The target is 2,3-bisphosphoglycerate-dependent phosphoglycerate mutase from Brevibacillus.

Target sequence: MLTHIYMVRHAESPFTLNAEETRELSRKGWKDAERIAEILQREGVDAFVSSSYKRAIQTIEIAAKRLGKSIVIDSRFRERDLARHDHFFEDMEQAVERAFSDPAFSYPGGESNAVAGVRGVKALEELLAAYRGKKVAVGTHGNIMTIIMNRFDSAYDFQFWRKTTKPDLYRLTFAENDLREVVRLWEE

Starting binder, a minibinder: MNKKEIMLTYITLWQQKNDLEIFADKHGLSKDKDIKEAIKSYSDILKEMKKKYKKPLSFLKFD

The two are predicted to dock like this:
Amino acid sequence: MLTHIYMVRHAESPFTLNAEETRELSRKGWKDAERIAEILQREGVDAFVSSSYKRAIQTIEIAAKRLGKSIVIDSRFRERDLARHDHFFEDMEQAVERAFSDPAFSYPGGESNAVAGVRGVKALEELLAAYRGKKVAVGTHGNIMTIIMNRFDSAYDFQFWRKTTKPDLYRLTFAENDLREVVRLWEE
Amino acid sequence: MNKKEIMLTYITLWQQKNDLEIFADKHGLSKDKDIKEAIKSYSDILKEMKKKYKKPLSFLKFD
């Protein structure tokens, strides 16, 4: 019996100071959310779960409405917190690379990839148990998505994260807790 | 410009562009010549900033 998890990295959302949890999709982000909905409808998604962050919810909201489903909030799918909010990085990409190269490392006030992985993987495994044989869409973020996938296959690393887009969509196929296949369903 | 100024300038222009796009859609003005020209000007500036200031603007990928 196969369970399908659709990992949805949220669509474009303009940065807004002090509004990380509430900042909404851009116009382009909403147009891309319509495309996400078309894909998830064709896949026949049974259930919707999301990070509590508005942009992640909005990215799958059109699909959920079209399929007549509510979205369950699970904050364990929120983005990996890289550092204290006011921490300045000279090169953010290099900082992210450092976080992936040593899963135990964390910047001041942030969480390590290992810590984020514990919460994210636990949330995913609970979905696999609750939705055996079903198709579940998960609204989430780029780093936490990669961290969760890395637990099942080390190929999902910093370089994978660099290649993902906003939005992005991956169908993960599980037999019980064993990841059997990953298919990218999003095209720019 | 220092890195903070670059980041704040980019974020501000991006938000202004997005607000204008949403305004235009809401009022049926997406094909208005002056509005299209303003949106293009924001887009061009943002594109040039991303080319010129890759490191200060690397935070755009973090999300």
């Amino acid at each position: 019996m196969l369970t399908h998890i659709y990992m949805v990295r949220h669509a474009e959302s303009p940065f807004t100071l002090n509004a990380e949890e509430t900042r909404e999709l851009s116009r382009k982000g909403w147009k891309d959310a319509e495309r996400i909905a078309e894909i998830l409808q064709r896949e026949g998604v049974d259930a919707f779960v999301s990070s509590s962050y508005k942009r992640a919810i909005q990215t799958i909201e059109i699909a959920a409405k079209r399929l007549g489903k509510s979205i369950v909030i699970d904050s364990r799918f929120r983005e990996r917190d890289l550092a204290r909010h006011d921490h300045f990085f000279e090169d953010m990409e290099q900082a992210v690379e450092r976080a992936f190269s040593d899963p135990a490392f964390s910047y001041p006030g942030g969480e390590s990839n290992a810590v984020a992985g514990v919460r994210g993987v636990k949330a995913l495994e609970e979905l696999l148990a609750a939705y055996r044989g079903k198709k579940v869409a998960v609204g989430t973020h780029g780093n936490i998505m990669t961290i969760i996938m890395n637990r099942f296959d080390s190929a999902y690393d910093f370089q994978f994260w660099r290649k993902t887009t906003k939005p992005d969509l991956y169908r993960l196929t599980f037999a019980e807790n064993d990841l059997r296949e990953v298919v990218r369903l999003w095209e720019e | 410009m220092n890195k903070k100024e670059i980041m704040l300038t980019y974020i501000t222009l991006w938000q202004q562009k997005n607000d204008l796009e949403i305004f235009a859609d809401k009022h049926g003005l997406s094909k208005d010549k002056d509005i299209k020209e303003a949106i293009k000007s924001y887009s061009d500036i943002l594109k040039e900033m991303k080319k010129k200031y890759k490191k200060p603007l690397s935070f755009l990928k973090f999300d």

Every structure and binding outcome described here is a computational prediction, not a measurement.

## Methionine at 14

The binder's Trp14, in its first helix, rests against the target's Glu12, Ser13 and Pro14. Does changing tryptophan 14 to methionine improve binding? No, the prediction is weaker binding, and the variant has no reliable placement on the target. A flexible chain may be a poor substitute for a flat ring against this loop.

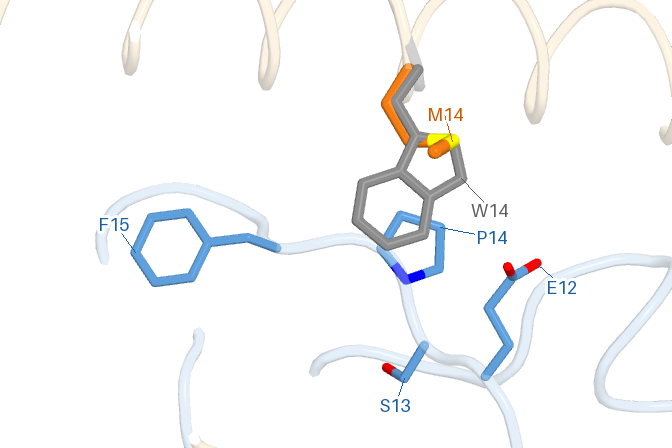
Tryptophan 14 to methionine beside target Glu12, Ser13, Pro14 and Phe15, with the old side chain gray, the new one orange and target residues blue. The close-ups each come from a single predicted structure, whose polar contacts are dashed; only those that persist from model to model count as bonds in the text.

## Phenylalanine at 14

Suppose we instead change tryptophan 14 to phenylalanine, against the same loop. What happens to binding? It is predicted to improve, and this becomes the best design so far. Phe14 keeps the target's Glu12 and Pro14 but leaves Ser13, while the binder's Asn18 loses touch with Pro14. Fewer contacts hardly explain a gain, though a compact aromatic ring may fit more comfortably.

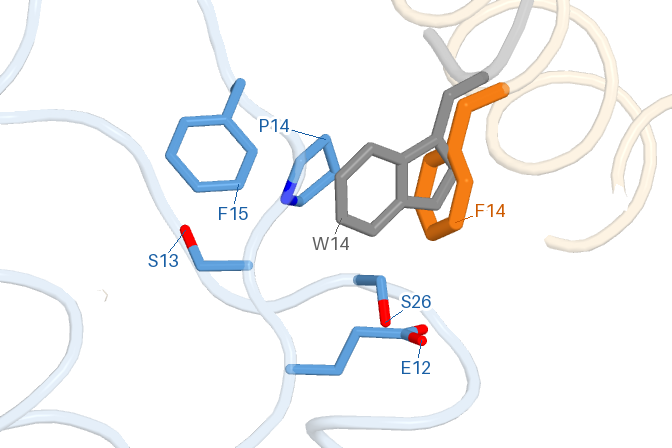
Tryptophan 14 to phenylalanine, with target Glu12, Ser13, Pro14, Phe15 and Ser26.

## Positions 21 and 22

Along the same helix, Glu21 lies against the target's Arg27, which Ile22 only grazes. What comes of changing glutamate 21 to methionine and isoleucine 22 to arginine? A large predicted reduction in binding, with no dependable model of the complex. Removing a negative charge and adding a positive one near an arginine is plausibly unfavorable, but we cannot separate the two effects.

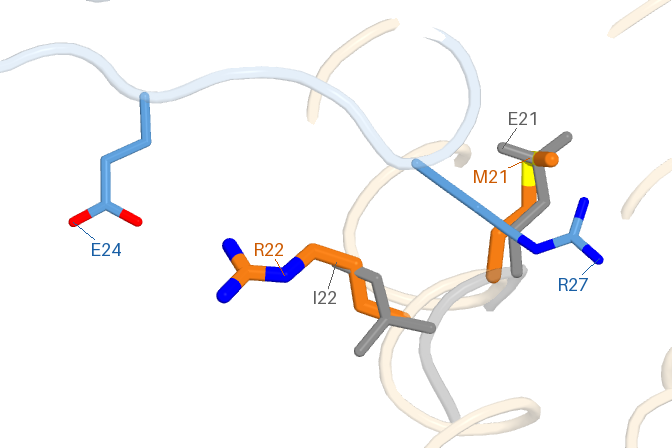
Glutamate 21 to methionine and isoleucine 22 to arginine, with target Glu24 and Arg27.

## Arginine at 4

The binder's Lys4 makes no lasting contact with the target. How should we characterise the effect of lysine 4 to arginine? Predicted binding is essentially unchanged, and we keep the lysine. Arg4 finds no steady partner either, although neighboring Lys3 loses a hydrogen bond to the backbone of target Glu90. Exchanging similar charges at an unengaged position probably matters little.

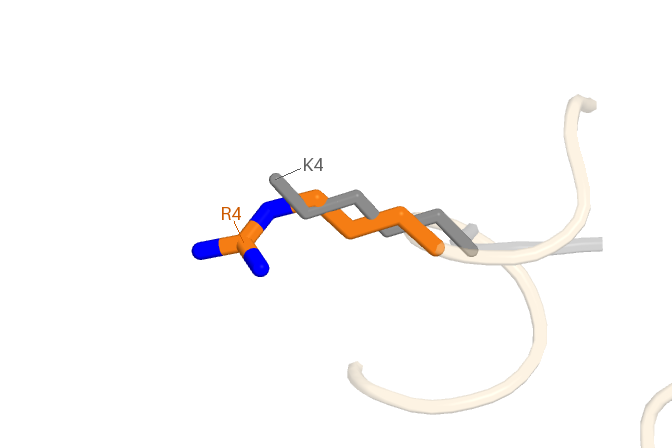
Lysine 4 to arginine, with no target residue near enough to draw.

## Positions 59 and 63

In the binder's third helix, Phe59 sits against target Phe15 and Met92. The terminal Asp63 forms salt bridges with target Arg23, Arg55 and Lys166, touches His10 and Phe15, lies near the like-charged Glu20, and hydrogen-bonds through its backbone to Arg9 and His10. Would phenylalanine 59 to tyrosine with aspartate 63 to glutamate make the binder bind any differently? Yes, far more weakly in the prediction, which cannot place it with confidence. An added hydroxyl may disturb the hydrophobic patch, or a longer acid may crowd its site.

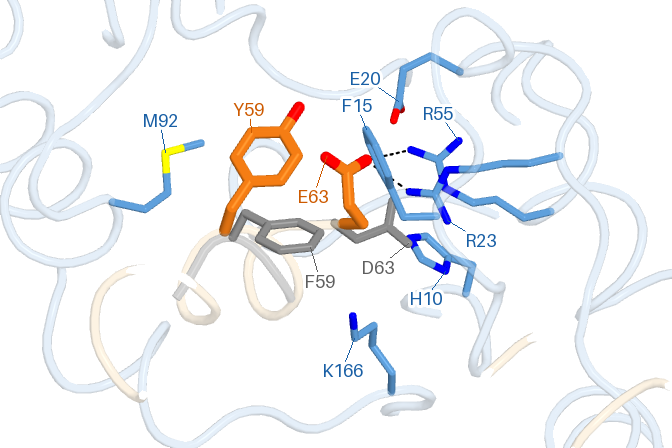
Phenylalanine 59 to tyrosine and aspartate 63 to glutamate, with target His10, Phe15, Glu20, Arg23, Arg55, Met92 and Lys166.

## Positions 59 and 60

Like Phe59, the binder's Leu60 touches target Phe15, and its backbone hydrogen-bonds to Lys166. Does phenylalanine 59 to tyrosine with leucine 60 to phenylalanine improve binding? No, modelled binding is much worse. Phe60 preserves the leucine's contacts, but Tyr59 holds only Met92, and both it and Asp63 lose Phe15. Tyrosine is common to this variant and the previous one, which casts suspicion on it without isolating it.

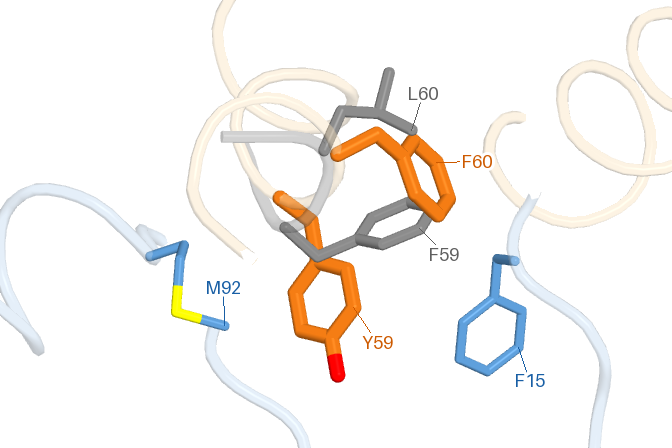
Phenylalanine 59 to tyrosine and leucine 60 to phenylalanine, with target Phe15 and Met92.

## Tryptophan at 59

Suppose the only replacement is phenylalanine 59 to tryptophan, where the binder meets target Phe15 and Met92. What happens? Binding is expected to weaken. Trp59 reaches both partners, but the binder's Leu60 and Asp63 come away from Phe15, and Lys3 loses its hydrogen bond to the Glu90 backbone. The larger ring seems to fit at its neighbors' expense.

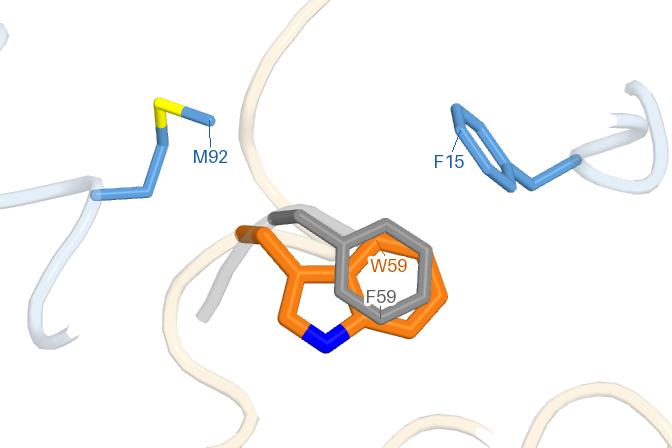
Phenylalanine 59 to tryptophan, with target Phe15 and Met92.

## Positions 56 and 59

The binder's Pro56 just brushes target Glu90, a helical turn before Phe59 meets Phe15 and Met92. What is the outcome of proline 56 to lysine with phenylalanine 59 to leucine? A steep drop in predicted binding, leaving the binder's position uncertain. Leucine may not span the patch as the ring does, and losing proline's rigidity could also contribute.

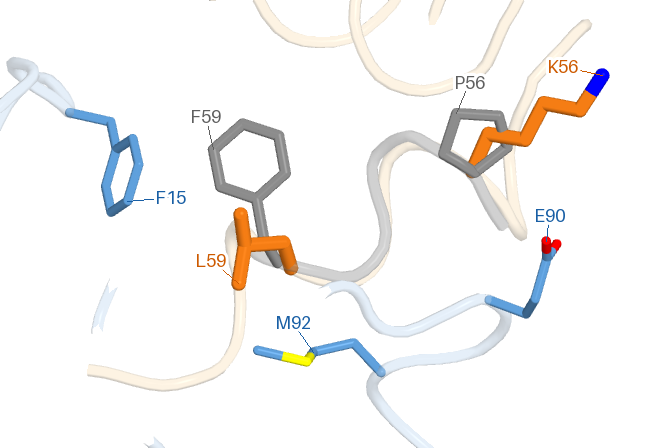
Proline 56 to lysine and phenylalanine 59 to leucine, with target Phe15, Glu90 and Met92.

## Lysine at 21

Return to the binder's Glu21, lying against target Arg27. How would we describe binding after glutamate 21 to lysine? Severely impaired, according to the prediction, and no trustworthy complex emerges. This replacement stands alone, so position 21 itself matters. Reversing the charge probably turns attraction to Arg27 into repulsion, consistent with the earlier variant that removed this acid.

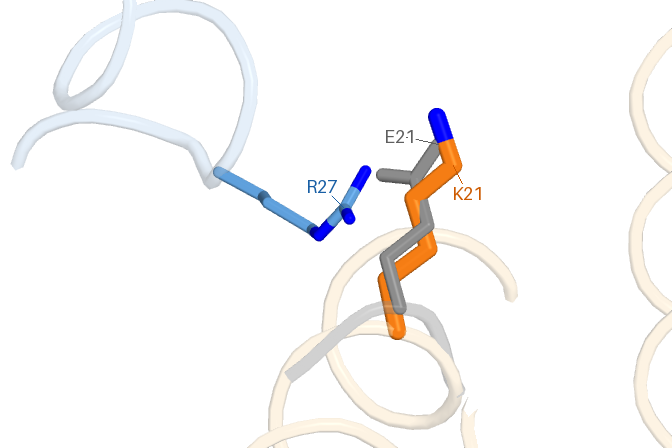
Glutamate 21 to lysine, with target Arg27.

## Positions 59 and 62

Phe59 contacts target Phe15 and Met92, while Phe62, in the binder's tail, contacts Met92 and Val96 and hydrogen-bonds through its backbone to Asn143. Would phenylalanine 59 to leucine with phenylalanine 62 to leucine alter binding? Yes, it is computed to be much weaker, with no convincing bound arrangement. Leucines stay hydrophobic but may leave gaps around Met92. Either replacement, or both, could be responsible.

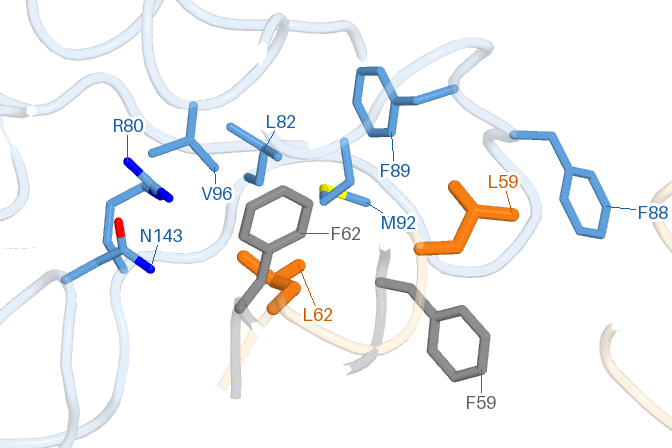
Phenylalanines 59 and 62 to leucine, with target Arg80, Leu82, Phe88, Phe89, Met92, Val96 and Asn143.

## Positions 62 and 63

Recall that the binder's Phe62 rests on target Met92 and Val96, while Asp63 pairs with Arg23, Arg55 and Lys166. Does phenylalanine 62 to tyrosine with aspartate 63 to glycine improve binding? Yes, in the prediction it does, and both replacements join the best design so far.

Tyr62 keeps Met92 and Val96 and adds packing against Glu79, Leu82 and Asn143. It hydrogen-bonds to Asn143 and the Arg80 backbone, and through its own backbone to Lys166. Gly63 gives up the salt bridges, but its backbone bonds to Arg9 and the Gly142 backbone. Elsewhere, binder Lys55 gains contact with Asp91 and Ser58 bonds to the Glu93 backbone, while Leu60 leaves Phe15 and Lys3 loses its Glu90 backbone bond.

Tyrosine plausibly suits a partly hydrophobic, partly polar pocket, and glycine may let the tail settle there. Neither can be credited alone.

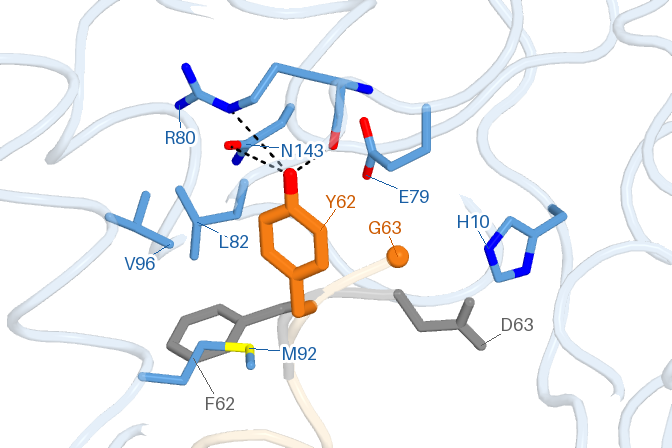
Phenylalanine 62 to tyrosine and aspartate 63 to glycine, with target His10, Glu79, Arg80, Leu82, Met92, Val96 and Asn143.

## Positions 4 and 60

The binder's Lys4 now skims target Phe88, and Leu60 bonds to Lys166 through its backbone. Suppose we introduce lysine 4 to leucine and leucine 60 to serine. What happens to binding? It is predicted to weaken greatly, and the binder has no well-defined placement. The old contacts do not explain this, since serine could make the same backbone bond. Perhaps the leucine supports the binder's own fold.

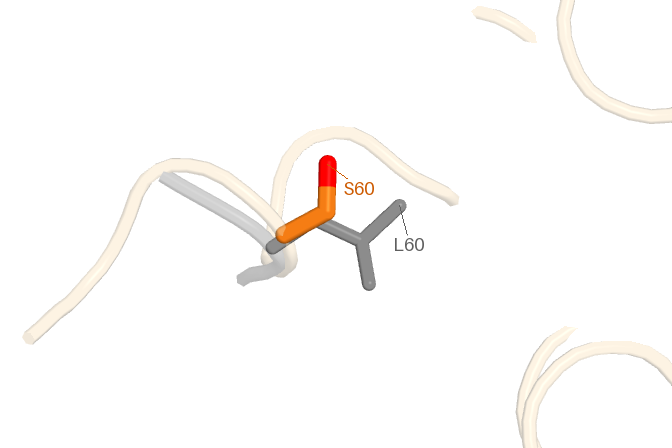
Leucine 60 to serine, with no target residue near enough to draw.

## Positions 3 and 12

The binder's Lys3 lies against target Phe88, Phe89 and Glu90 and hydrogen-bonds to the Phe89 backbone, whereas Thr12 has no steady target partner. What results from lysine 3 to proline with threonine 12 to valine? An improvement in predicted binding, so both are carried forward.

Pro3 retains only Phe88 and Glu90, and Val12 remains unengaged. Binder Lys61 loses its contacts with Arg162 and the Thr164 backbone, but also a like-charge encounter with Arg9. That relief may help, as may a rigid proline at the start of the helix, but the contacts offer no clear explanation or way to divide the credit.

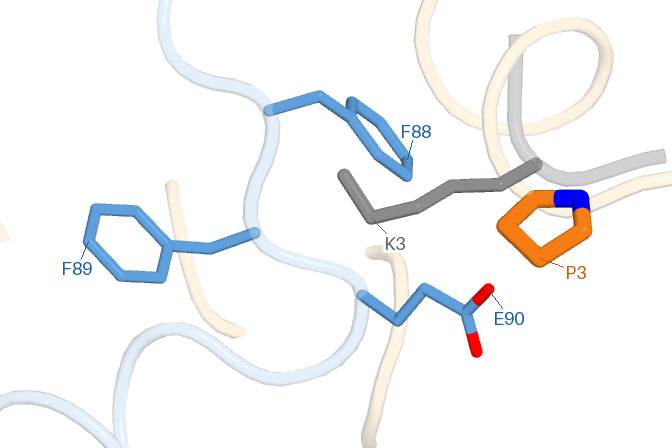
Lysine 3 to proline, with target Phe88, Phe89 and Glu90.

## Positions 14 and 63

The binder's Phe14 touches target Glu12 and Pro14, and the Gly63 backbone bonds to Arg9, Glu79 and Gly142. How should we characterise phenylalanine 14 to leucine with glycine 63 to tryptophan? Predicted binding is greatly impaired, and the model settles on no credible complex. Losing the ring at 14 echoes the methionine variant, but tryptophan could also crowd the tail's site.

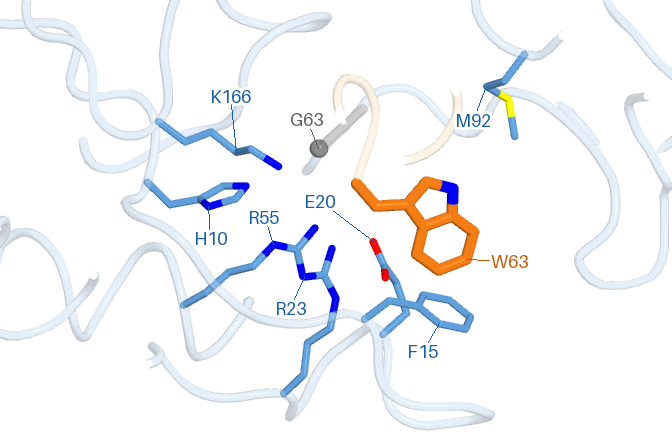
Glycine 63 to tryptophan, with target His10, Phe15, Glu20, Arg23, Arg55, Met92 and Lys166.

## Positions 56 and 58

The binder's Pro56 scarcely reaches target Glu90. Ser58 touches Glu93 and hydrogen-bonds to Asp91 and the backbones of Met92 and Glu93. Would proline 56 to tryptophan with serine 58 to alanine change binding? Yes, the variant is predicted to bind more weakly. Trp56 gains packing and a hydrogen bond with Glu90, but Ala58 merely touches Glu93. The lost serine bonds may outweigh that gain, though removing the proline could also be costly.

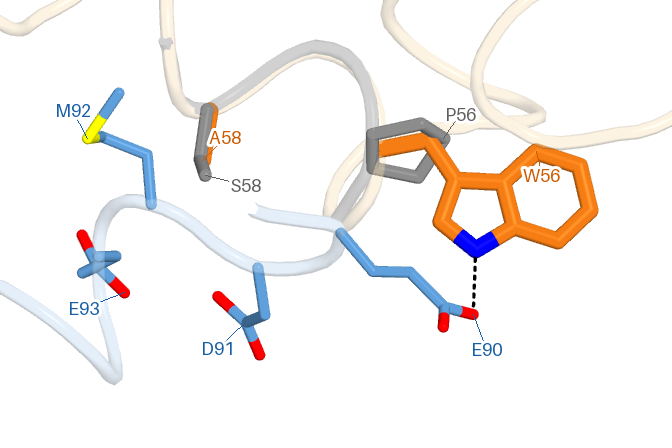
Proline 56 to tryptophan and serine 58 to alanine, with target Glu90, Asp91, Met92 and Glu93.

## What the target wants

The best design overall carries Pro3, Val12, Phe14, Tyr62 and Gly63. It is predicted to bind far better than the starting binder, with a confidently modelled interface.

Final sequence: MNPKEIMLTYIVLFQQKNDLEIFADKHGLSKDKDIKEAIKSYSDILKEMKKKYKKPLSFLKYG

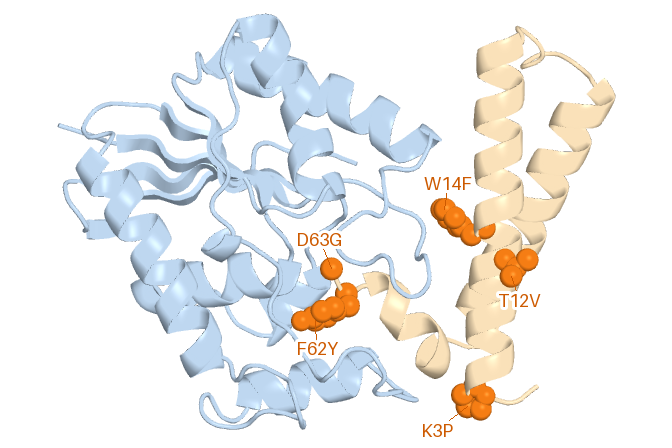
The final complex, with the target pale blue, the binder pale orange and side chains that differ from the start as orange spheres.

On the binder's first helix, the predictions favor phenylalanine at 14 against target Glu12 and Pro14, and an acid at 21 beside Arg27, which binder Asp25 also engages through a salt bridge. They favor Pro3, against target Phe88 and Glu90, together with Val12.

At the other end, they favor phenylalanine at 59 between target Phe15 and Met92, and probably a small hydrogen-bonding serine at 58 and the original leucine at 60. For the tail, they favor a pairing: tyrosine at 62 to pack and hydrogen-bond near target Arg80, Val96 and Asn143, and glycine at 63 to bond through its backbone.

They argue against methionine at 14, positive charge at 21 and extra bulk at 59. Less certainly, because these replacements come only in pairs, they discourage leucine in place of the aromatic rings, tyrosine at 59 and larger side chains at 63.